The binder covered a largely helical face of an acyl carrier protein from Actinomycetes, where exposed hydrophobic side chains lay among acidic ones. It was a nanobody (VHH), whose three binding loops are called CDR1, CDR2 and CDR3.

Target sequence: MTTVSLDTIADDLRDPSLQLESALEGLDITEATSLTHDLQMDSLALVDFIVFLEGKYDISVADERLASIDTIGDVVALVNDLVAGGESLVNG

Starting nanobody: QVQLQESGGGLVQPGGSLRLSCAASGRTSKYYAMSWFRQAPGKEREFVATAFSRGGWTFYADSVQGRFTVSRDNAKNTVYLQMNSLKPEDTAVYYCAIYDHEGSGREYNYWGQGTQVTVSS

This is the structural model for those sequences.
């Protein structure tokens, strides 16, 4: 069973497809880091980020879970819940 | 291919209300942003509000926060902009746009033709 750490999600934010290089400069990523305030994600960035997470972790995010997402800590919890909740892959 | 059709514009008195609709036809991806922009005569087009295709994320320009509410009806693939407490400075052509990730670059993929909102003082 794999637990996705804060550090793993922080590394994901550096993926070039997310285009967050300016926002990440000089920023320490913590569980309190806000997607829209600290990372300055606009609606386009959020589309790209959610698509990225679903693809990377092979998960499907329910609408009610998206409504409660504000910080990187929320993302970490979300990904871990969905991976643990039956999305665990045998070594593939 | 997605096509967008705005409706609901018109002439209204200051303090009045209007509800704009933007209907999308065609297929979009599971995740997309449906956004409202506006352009007043002699000004640059400016962001107004966004509703995410799923979940509860909405975004508002400071100038409309608290007066405008964006919502969506996913069964109809339609986003709405409820505009309350309208002011003369809200006068503009209002455009609907979609960003759905599948295009190249981070630019809105589809734009509507616009609907005129006029707030007479």
């Amino acid at each position: 069973m794999t637990t996705v750490s804060l550090d793993t999600i922080a590394d994901d934010l550096r993926d070039p497809s997310l285009q967050l290089e300016s926002a990440l400069e000089g920023l320490d990523i913590t569980e309190a880091t806000s997607l829209t305030h600290d990372l300055q994600m606009d609606s386009l960035a959020l589309v790209d980020f959610i698509v990225f997470l679903e693809g990377k972790y092979d998960i499907s995010v329910a609408d009610e879970r998206l409504a409660s997402i504000d910080t990187i800590g929320d993302v970490v919890a979300l990904v871990n819940d969905l991976v643990a909740g039956g999305e665990s892959l045998v070594n593939g | 291919q997605v096509q967008l059709q705005e409706s609901g514009g018109g002439l209204v008195q200051p303090g009045g209300s209007l509800r704009l609709s933007c209907a999308a036809s065609g297929r979009t991806s599971k995740y997309y942003a449906m956004s409202w922009f506006r352009q007043a005569p002699g000004k640059e087009r400016e962001f107004v509000a966004t509703a995410f295709s799923r979940g509860g994320w909405t975004f508002y320009a400071d100038s409309v926060q608290g007066r405008f509410t964006v919502s969506r009806d996913n069964a109809k693939n339609t986003v709405y902009l409820q505009m309350n407490s309208l002011k003369p400075e809200d006068t503009a052509v209002y455009y609907c746009a979609i960003y759905d990730h599948e295009g190249s670059g981070r630019e809105y993929n589809y734009w509507g033709q616009g609907t005129q909102v006029t707030v007479s003082s």

Residues are numbered sequentially along each chain, without an antibody numbering scheme. All structures and effects on binding were computed from a model's assessment of the interface, and none was measured. Each mutant was compared with the parent sequence, meaning the best design up to that point.

## Mutant 1: all three loops

The first mutant carried K30R/A33Y/S53N/Y99W. In CDR1, K30 had formed a salt bridge with target E54 and a hydrogen bond to S60, while A33 rested against target S43. S53 in CDR2 had no steady contact. Y99 in CDR3 lay against target L44, V47 and D48, hydrogen bonding to the last.

As I read the prediction, the set was a gain for binding, and it became the parent sequence. R30 kept the lysine's partners, and N53 stayed unengaged. Y33 reached across target S43, L44 and V47 and hydrogen bonded to the S43 backbone, while W99 kept L44 and V47 but gave up D48. Nearby, binder Y31 and H101 picked up target V47, and W57 gained a hydrogen bond to the L66 backbone, though some other contacts lapsed. Fuller coverage of the hydrophobic patch may have helped, but no single replacement could be credited.

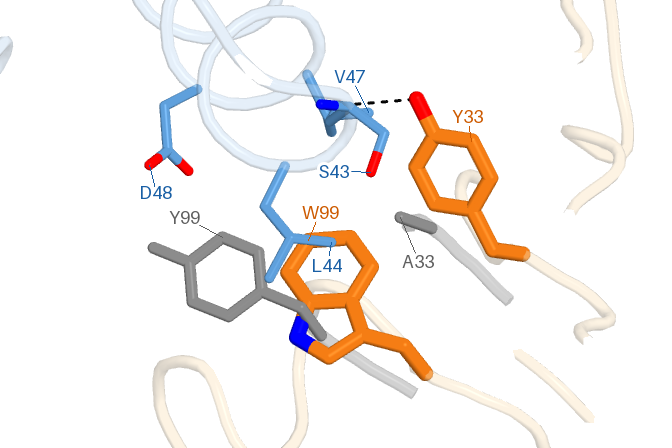
Y99W and A33Y beside target S43, L44, V47 and D48, with old side chains gray, new ones orange and target residues blue. The close-ups each come from a single predicted structure, whose polar contacts are dashed; the description keeps to bonds found in a majority of the models.

## Mutant 2: position 30

R30N replaced the arginine that paired with target E54 and S60. In the computational screen, it was predicted to weaken binding sharply. The model found no reliable placement for the binder. Asparagine is short and neutral, so the likely cost was the salt bridge, which lysine and arginine could both make.

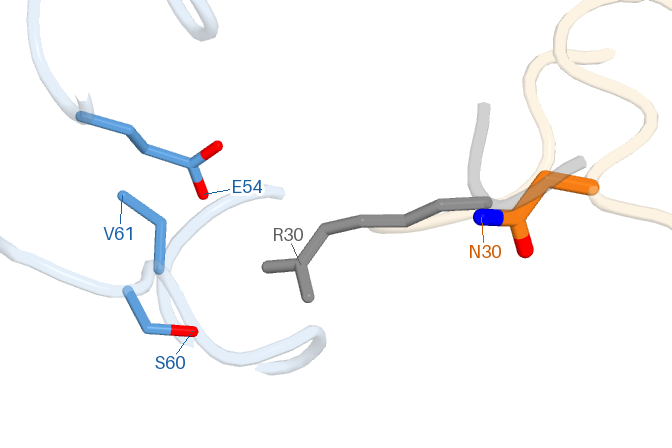
R30N overlaid on the earlier pose, near target E54, S60 and V61.

## Mutant 3: position 59

F59L changed a CDR2 ring that sat against target S43 and L46. Carrying it, the nanobody was predicted to be a much weaker binder than the parent sequence. Its position on the target became uncertain. Leucine is also hydrophobic, which suggested that the ring's shape and reach mattered.

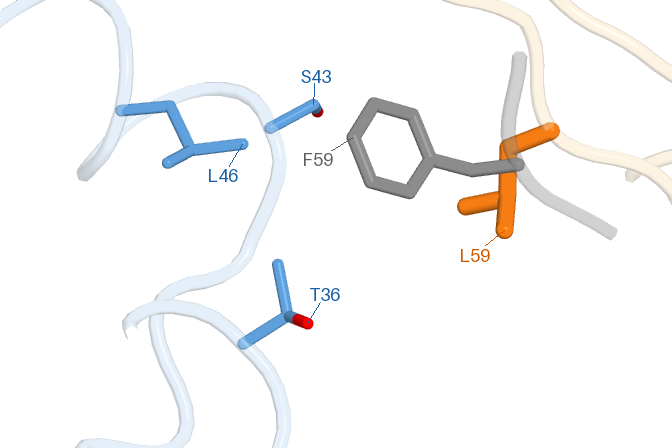
F59L beside target T36, S43 and L46.

## Mutant 4: positions 59 and 106

F59W/R106V enlarged the same ring and replaced a CDR3 arginine, which by now formed a salt bridge with target D42 and leaned on L44. This pair tended, in the model, to make binding far worse. No dependable complex emerged. Tryptophan might have crowded the site, and valine could not pair with D42, but their effects were inseparable.

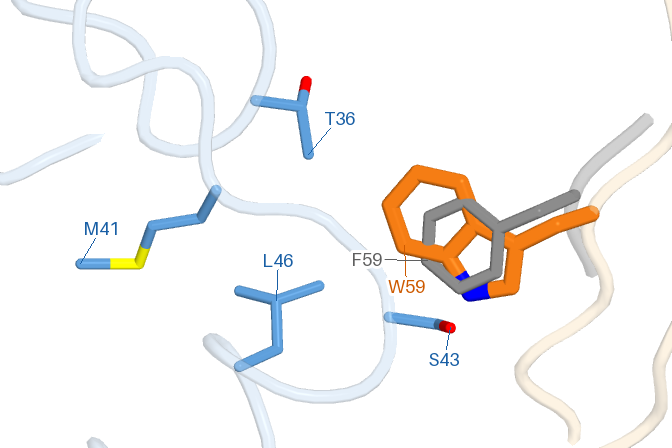
F59W beside target T36, M41, S43 and L46.

## Mutant 5: positions 30 and 54

R30K/R54K exchanged arginines for lysines. R30 had engaged target E54 and S60. R54, in CDR2, had formed a salt bridge with target D63 and a hydrogen bond to the V61 backbone.

To my eye the modelled result was a gain, and both replacements were carried forward. K30 kept the E54 salt bridge, though not the S60 bond in this model. K54 left its predecessor's partners to lie against target L66, and the backbone of binder G55 hydrogen bonded to D63. The loop may have settled more comfortably, though neither replacement was tested alone.

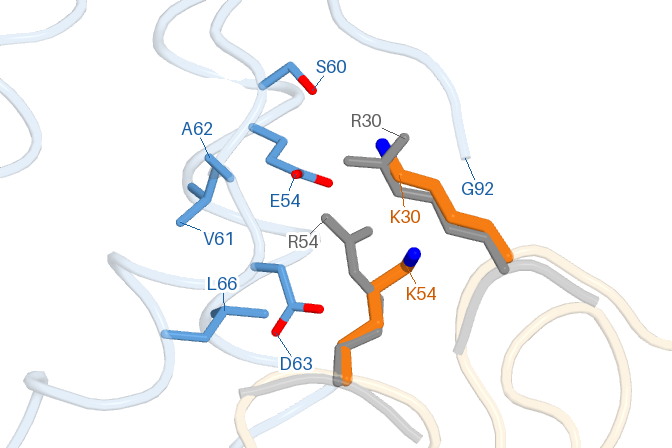
R54K and R30K with target residues including E54, S60, V61, D63 and L66.

## Mutant 6: positions 99 and 106

W99K/R106K replaced the tryptophan over target L44 and V47 and the arginine on D42 and L44. The screen predicted a steep fall in binding. The binder had no clear placement. Lysine at 99 put a charge over a hydrophobic patch, a plausible penalty, but lysine at 106 may also have been a poor substitute despite retaining the charge.

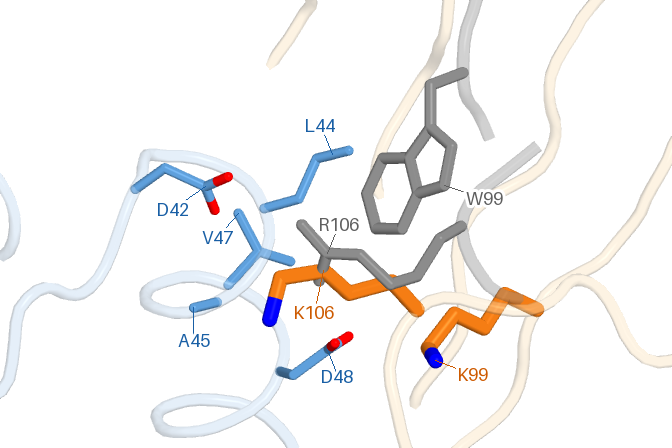
R106K and W99K near target D42, L44, V47 and D48.

## Mutant 7: CDR1 and CDR2

Next came Y31F/G55Y/W57L/F59T. Y31 had covered target V47, I50, V51 and E54, hydrogen bonding to E54, and the G55 backbone had bonded to D63. W57 had rested on target L46 and L66, bonding to the L66 backbone, beside F59 on S43 and L46.

With these replacements, the nanobody was expected to bind much more weakly than the parent sequence. The model could not settle on an arrangement. Hydrogen-bonding groups and aromatic surface disappeared while a glycine gained bulk, and any of these might have been responsible.

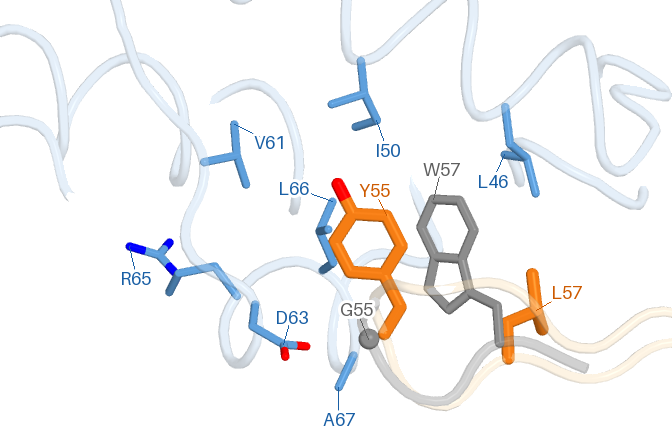
G55Y and W57L overlaid on the earlier pose, near target L46, I50, D63 and L66.

## Mutant 8: position 99

Consider W99V, which altered only the residue covering target L44 and V47. It was computed to worsen binding greatly, and no trustworthy complex formed. Since tyrosine and tryptophan had both occupied this patch, a broad ring seemed to offer coverage that a small hydrophobic side chain could not.

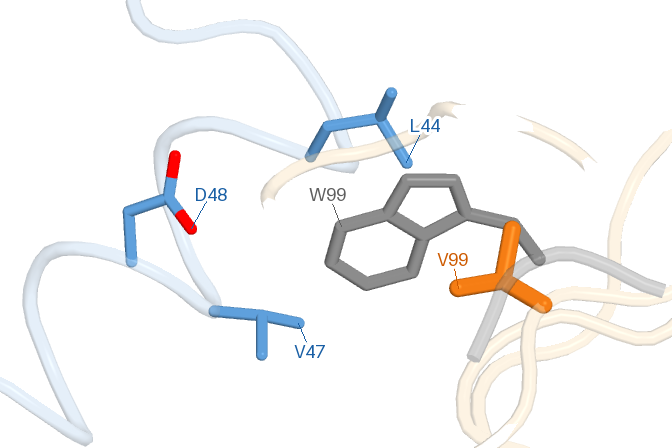
W99V overlaid on the earlier pose, near target L44, V47 and D48.

## Mutant 9: position 52

F52L changed a CDR2 phenylalanine that touched target V47. I read the prediction as a gain for binding, and this mutant became the parent sequence. L52 still met V47, and binder W57 now also lay against target I50. The smaller side chain perhaps gave the tryptophan room to settle.

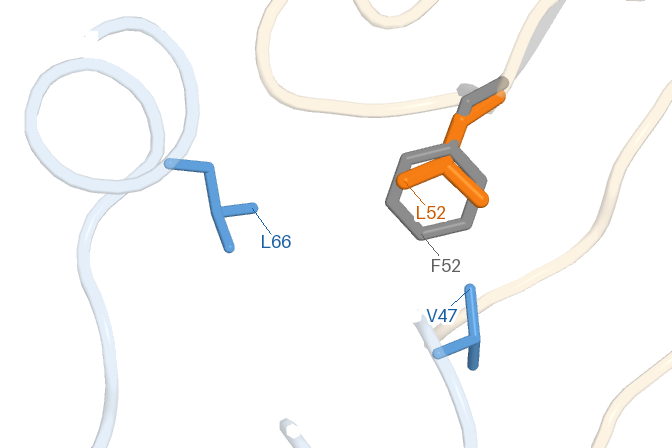
F52L beside target V47 and L66.

## Mutant 10: position 59

F59L was tried on the updated parent sequence, where F59 still met target S43 and L46. The screen predicted much weaker binding, as it had before. L59 made no lasting contact with the target, supporting the idea that leucine fell short of the surface the ring reached.

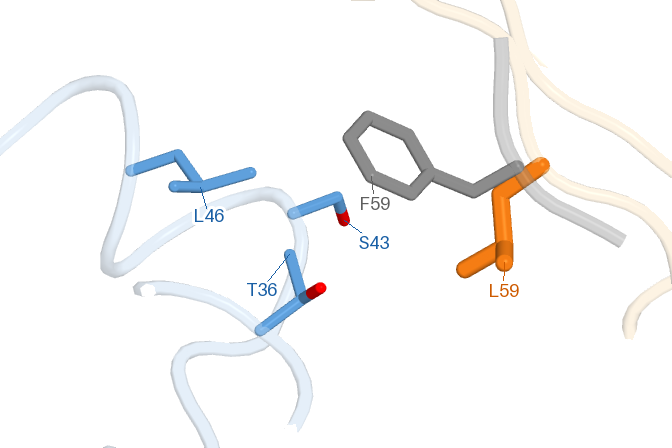
F59L with target T36, S43 and L46.

## Mutant 11: all three loops

Y33T/W57L/F59M/R106N replaced Y33 on target S43, L44 and V47, W57 on L46, I50 and L66, F59 on S43 and L46, and R106 on D42 and L44. Carrying this set, the nanobody was a far weaker binder in the model. It had no well-defined position. Removing so much aromatic surface along with a salt bridge probably left too little to hold it, though the individual costs were unknown.

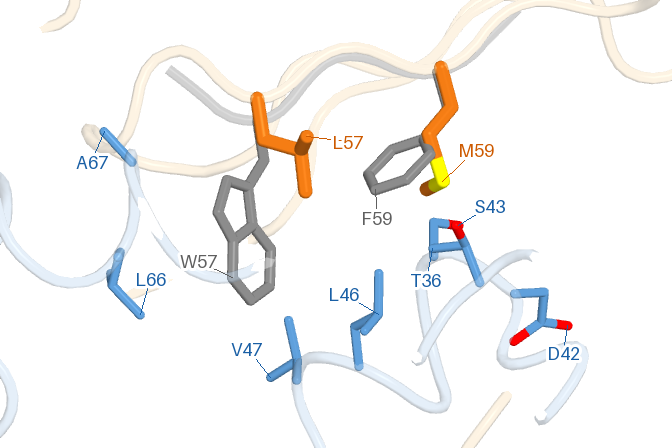
W57L and F59M overlaid on the earlier pose, near target S43, L46, V47 and L66.

## Mutant 12: position 104

Consider S104G, at a CDR3 position with no steady target contact. It improved predicted binding and was carried forward. G104 did not engage the target either, so the contacts did not explain the result. Glycine may have eased a turn in the loop.

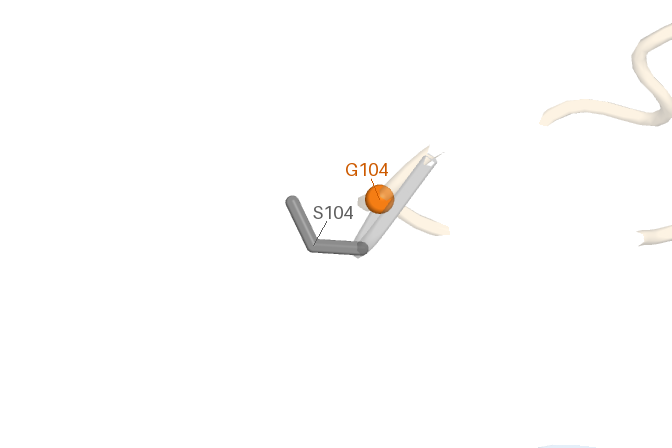
S104G, with no target residue close enough to be drawn.

## Mutant 13: positions 55 and 106

G55M/R106Y replaced the glycine whose backbone bonded to target D63 and the arginine on D42 and L44. As I saw it, the computed outcome was a heavy loss for binding. The model offered no convincing complex. Either added bulk at 55 or the missing charge at 106 could have accounted for it.

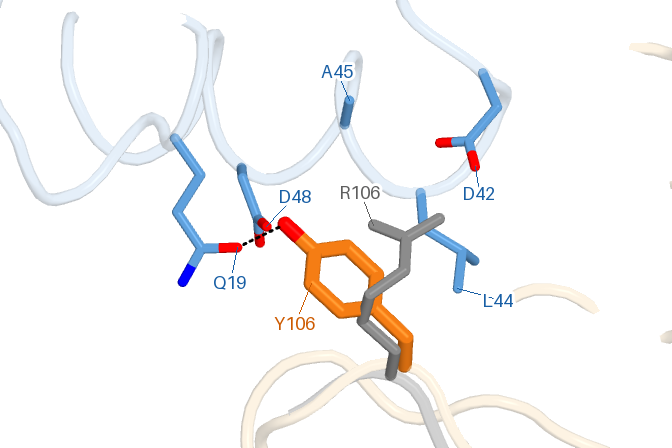
R106Y near target D42, L44, A45 and D48.

## Mutant 14: position 52

L52I swapped the leucine against target V47 for its isomer. In the screen, this was predicted to weaken binding severely. The binder's placement became unreliable. Isoleucine branches closer to the backbone than leucine or phenylalanine, which may have disturbed the loop or its fit against V47.

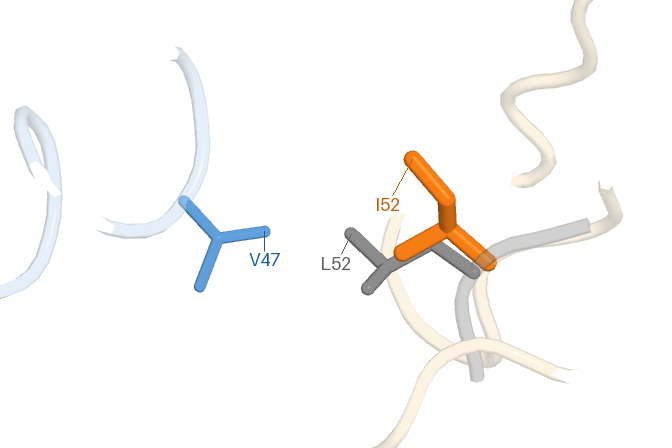
L52I overlaid on the earlier pose, beside target V47.

## Mutant 15: position 59

F59R put a charged side chain in place of the ring on target S43 and L46. With it, the nanobody was expected to be a much weaker binder than the parent sequence. R59 hydrogen bonded to S43 but no longer lay against L46. The polar contact apparently could not replace the ring's packing.

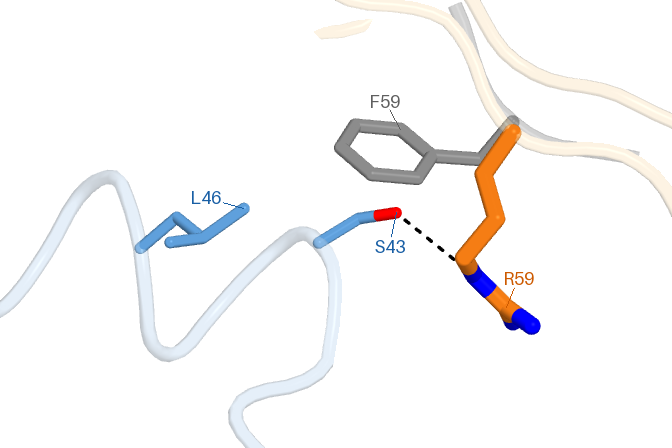
F59R beside target S43 and L46.

## Mutant 16: position 55

Take G55L, which changed only the glycine bonded through its backbone to target D63. It made modelled binding far worse. L55 merely grazed target D63, L66 and A67, and the hydrogen bond was gone, although binder W57 picked up target V47. Glycine probably allowed a backbone shape that larger residues could not easily adopt.

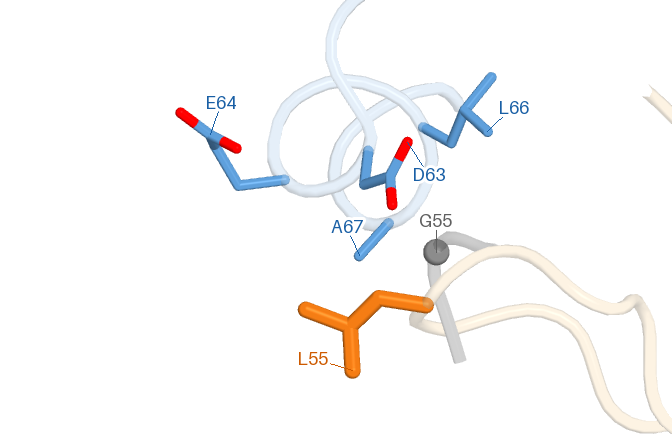
G55L near target D63, E64, L66 and A67.

## Mutant 17: CDR1 and CDR2

K30E/Y33I/L52M/G55K replaced K30, paired with target E54 and once more with S60, and Y33, spread over S43, L44 and V47. It also changed L52 on target V47 and G55 at D63.

By my reading, the prediction was a large loss for binding. No credible arrangement was found. Glutamate at 30 would be expected to repel target E54, but the other replacements could each have contributed.

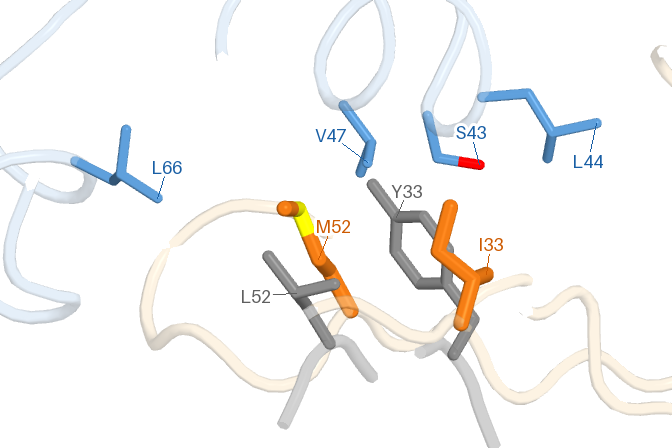
Y33I and L52M near target S43, L44, V47 and L66.

## The design and its target

The best design was mutant 12, which differed from the start by A33Y/F52L/S53N/R54K/Y99W/S104G. Its predicted binding was far better than the starting nanobody's, and its interface was modelled with confidence.

Final sequence: QVQLQESGGGLVQPGGSLRLSCAASGRTSKYYYMSWFRQAPGKEREFVATALNKGGWTFYADSVQGRFTVSRDNAKNTVYLQMNSLKPEDTAVYYCAIWDHEGGGREYNYWGQGTQVTVSS

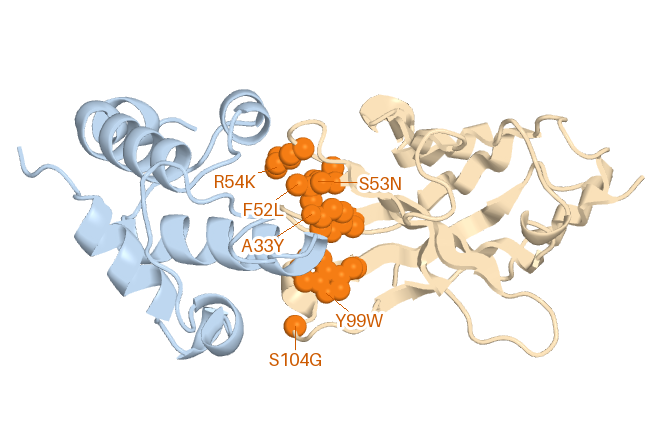
The whole complex, with the target pale blue, the binder pale orange and side chains that differ from the start as orange spheres.

The predictions favored aromatic coverage of the target's hydrophobic ridge. Binder Y33 and W99 covered target L44 and V47, Y31 extended to V51, W57 spanned L46, I50 and L66, and F59 met S43 and L46. Single replacements supported the rings at 59 and 99 most directly. Position 52 did best with leucine against target V47.

Around that ridge, the favored design answered the target's acids: binder K30 and Y31 met E54, H101 met D48, R106 met D42, and the G55 backbone met D63. It also kept lysine at 54 against target L66 and glycine at 104, away from the target. R106 was only ever changed alongside other residues, so its importance remained less certain.

The predictions argued against losing the positive charge at binder position 30, isoleucine at 52, bulk at 55, and small or charged substitutes for the rings at 59 and 99.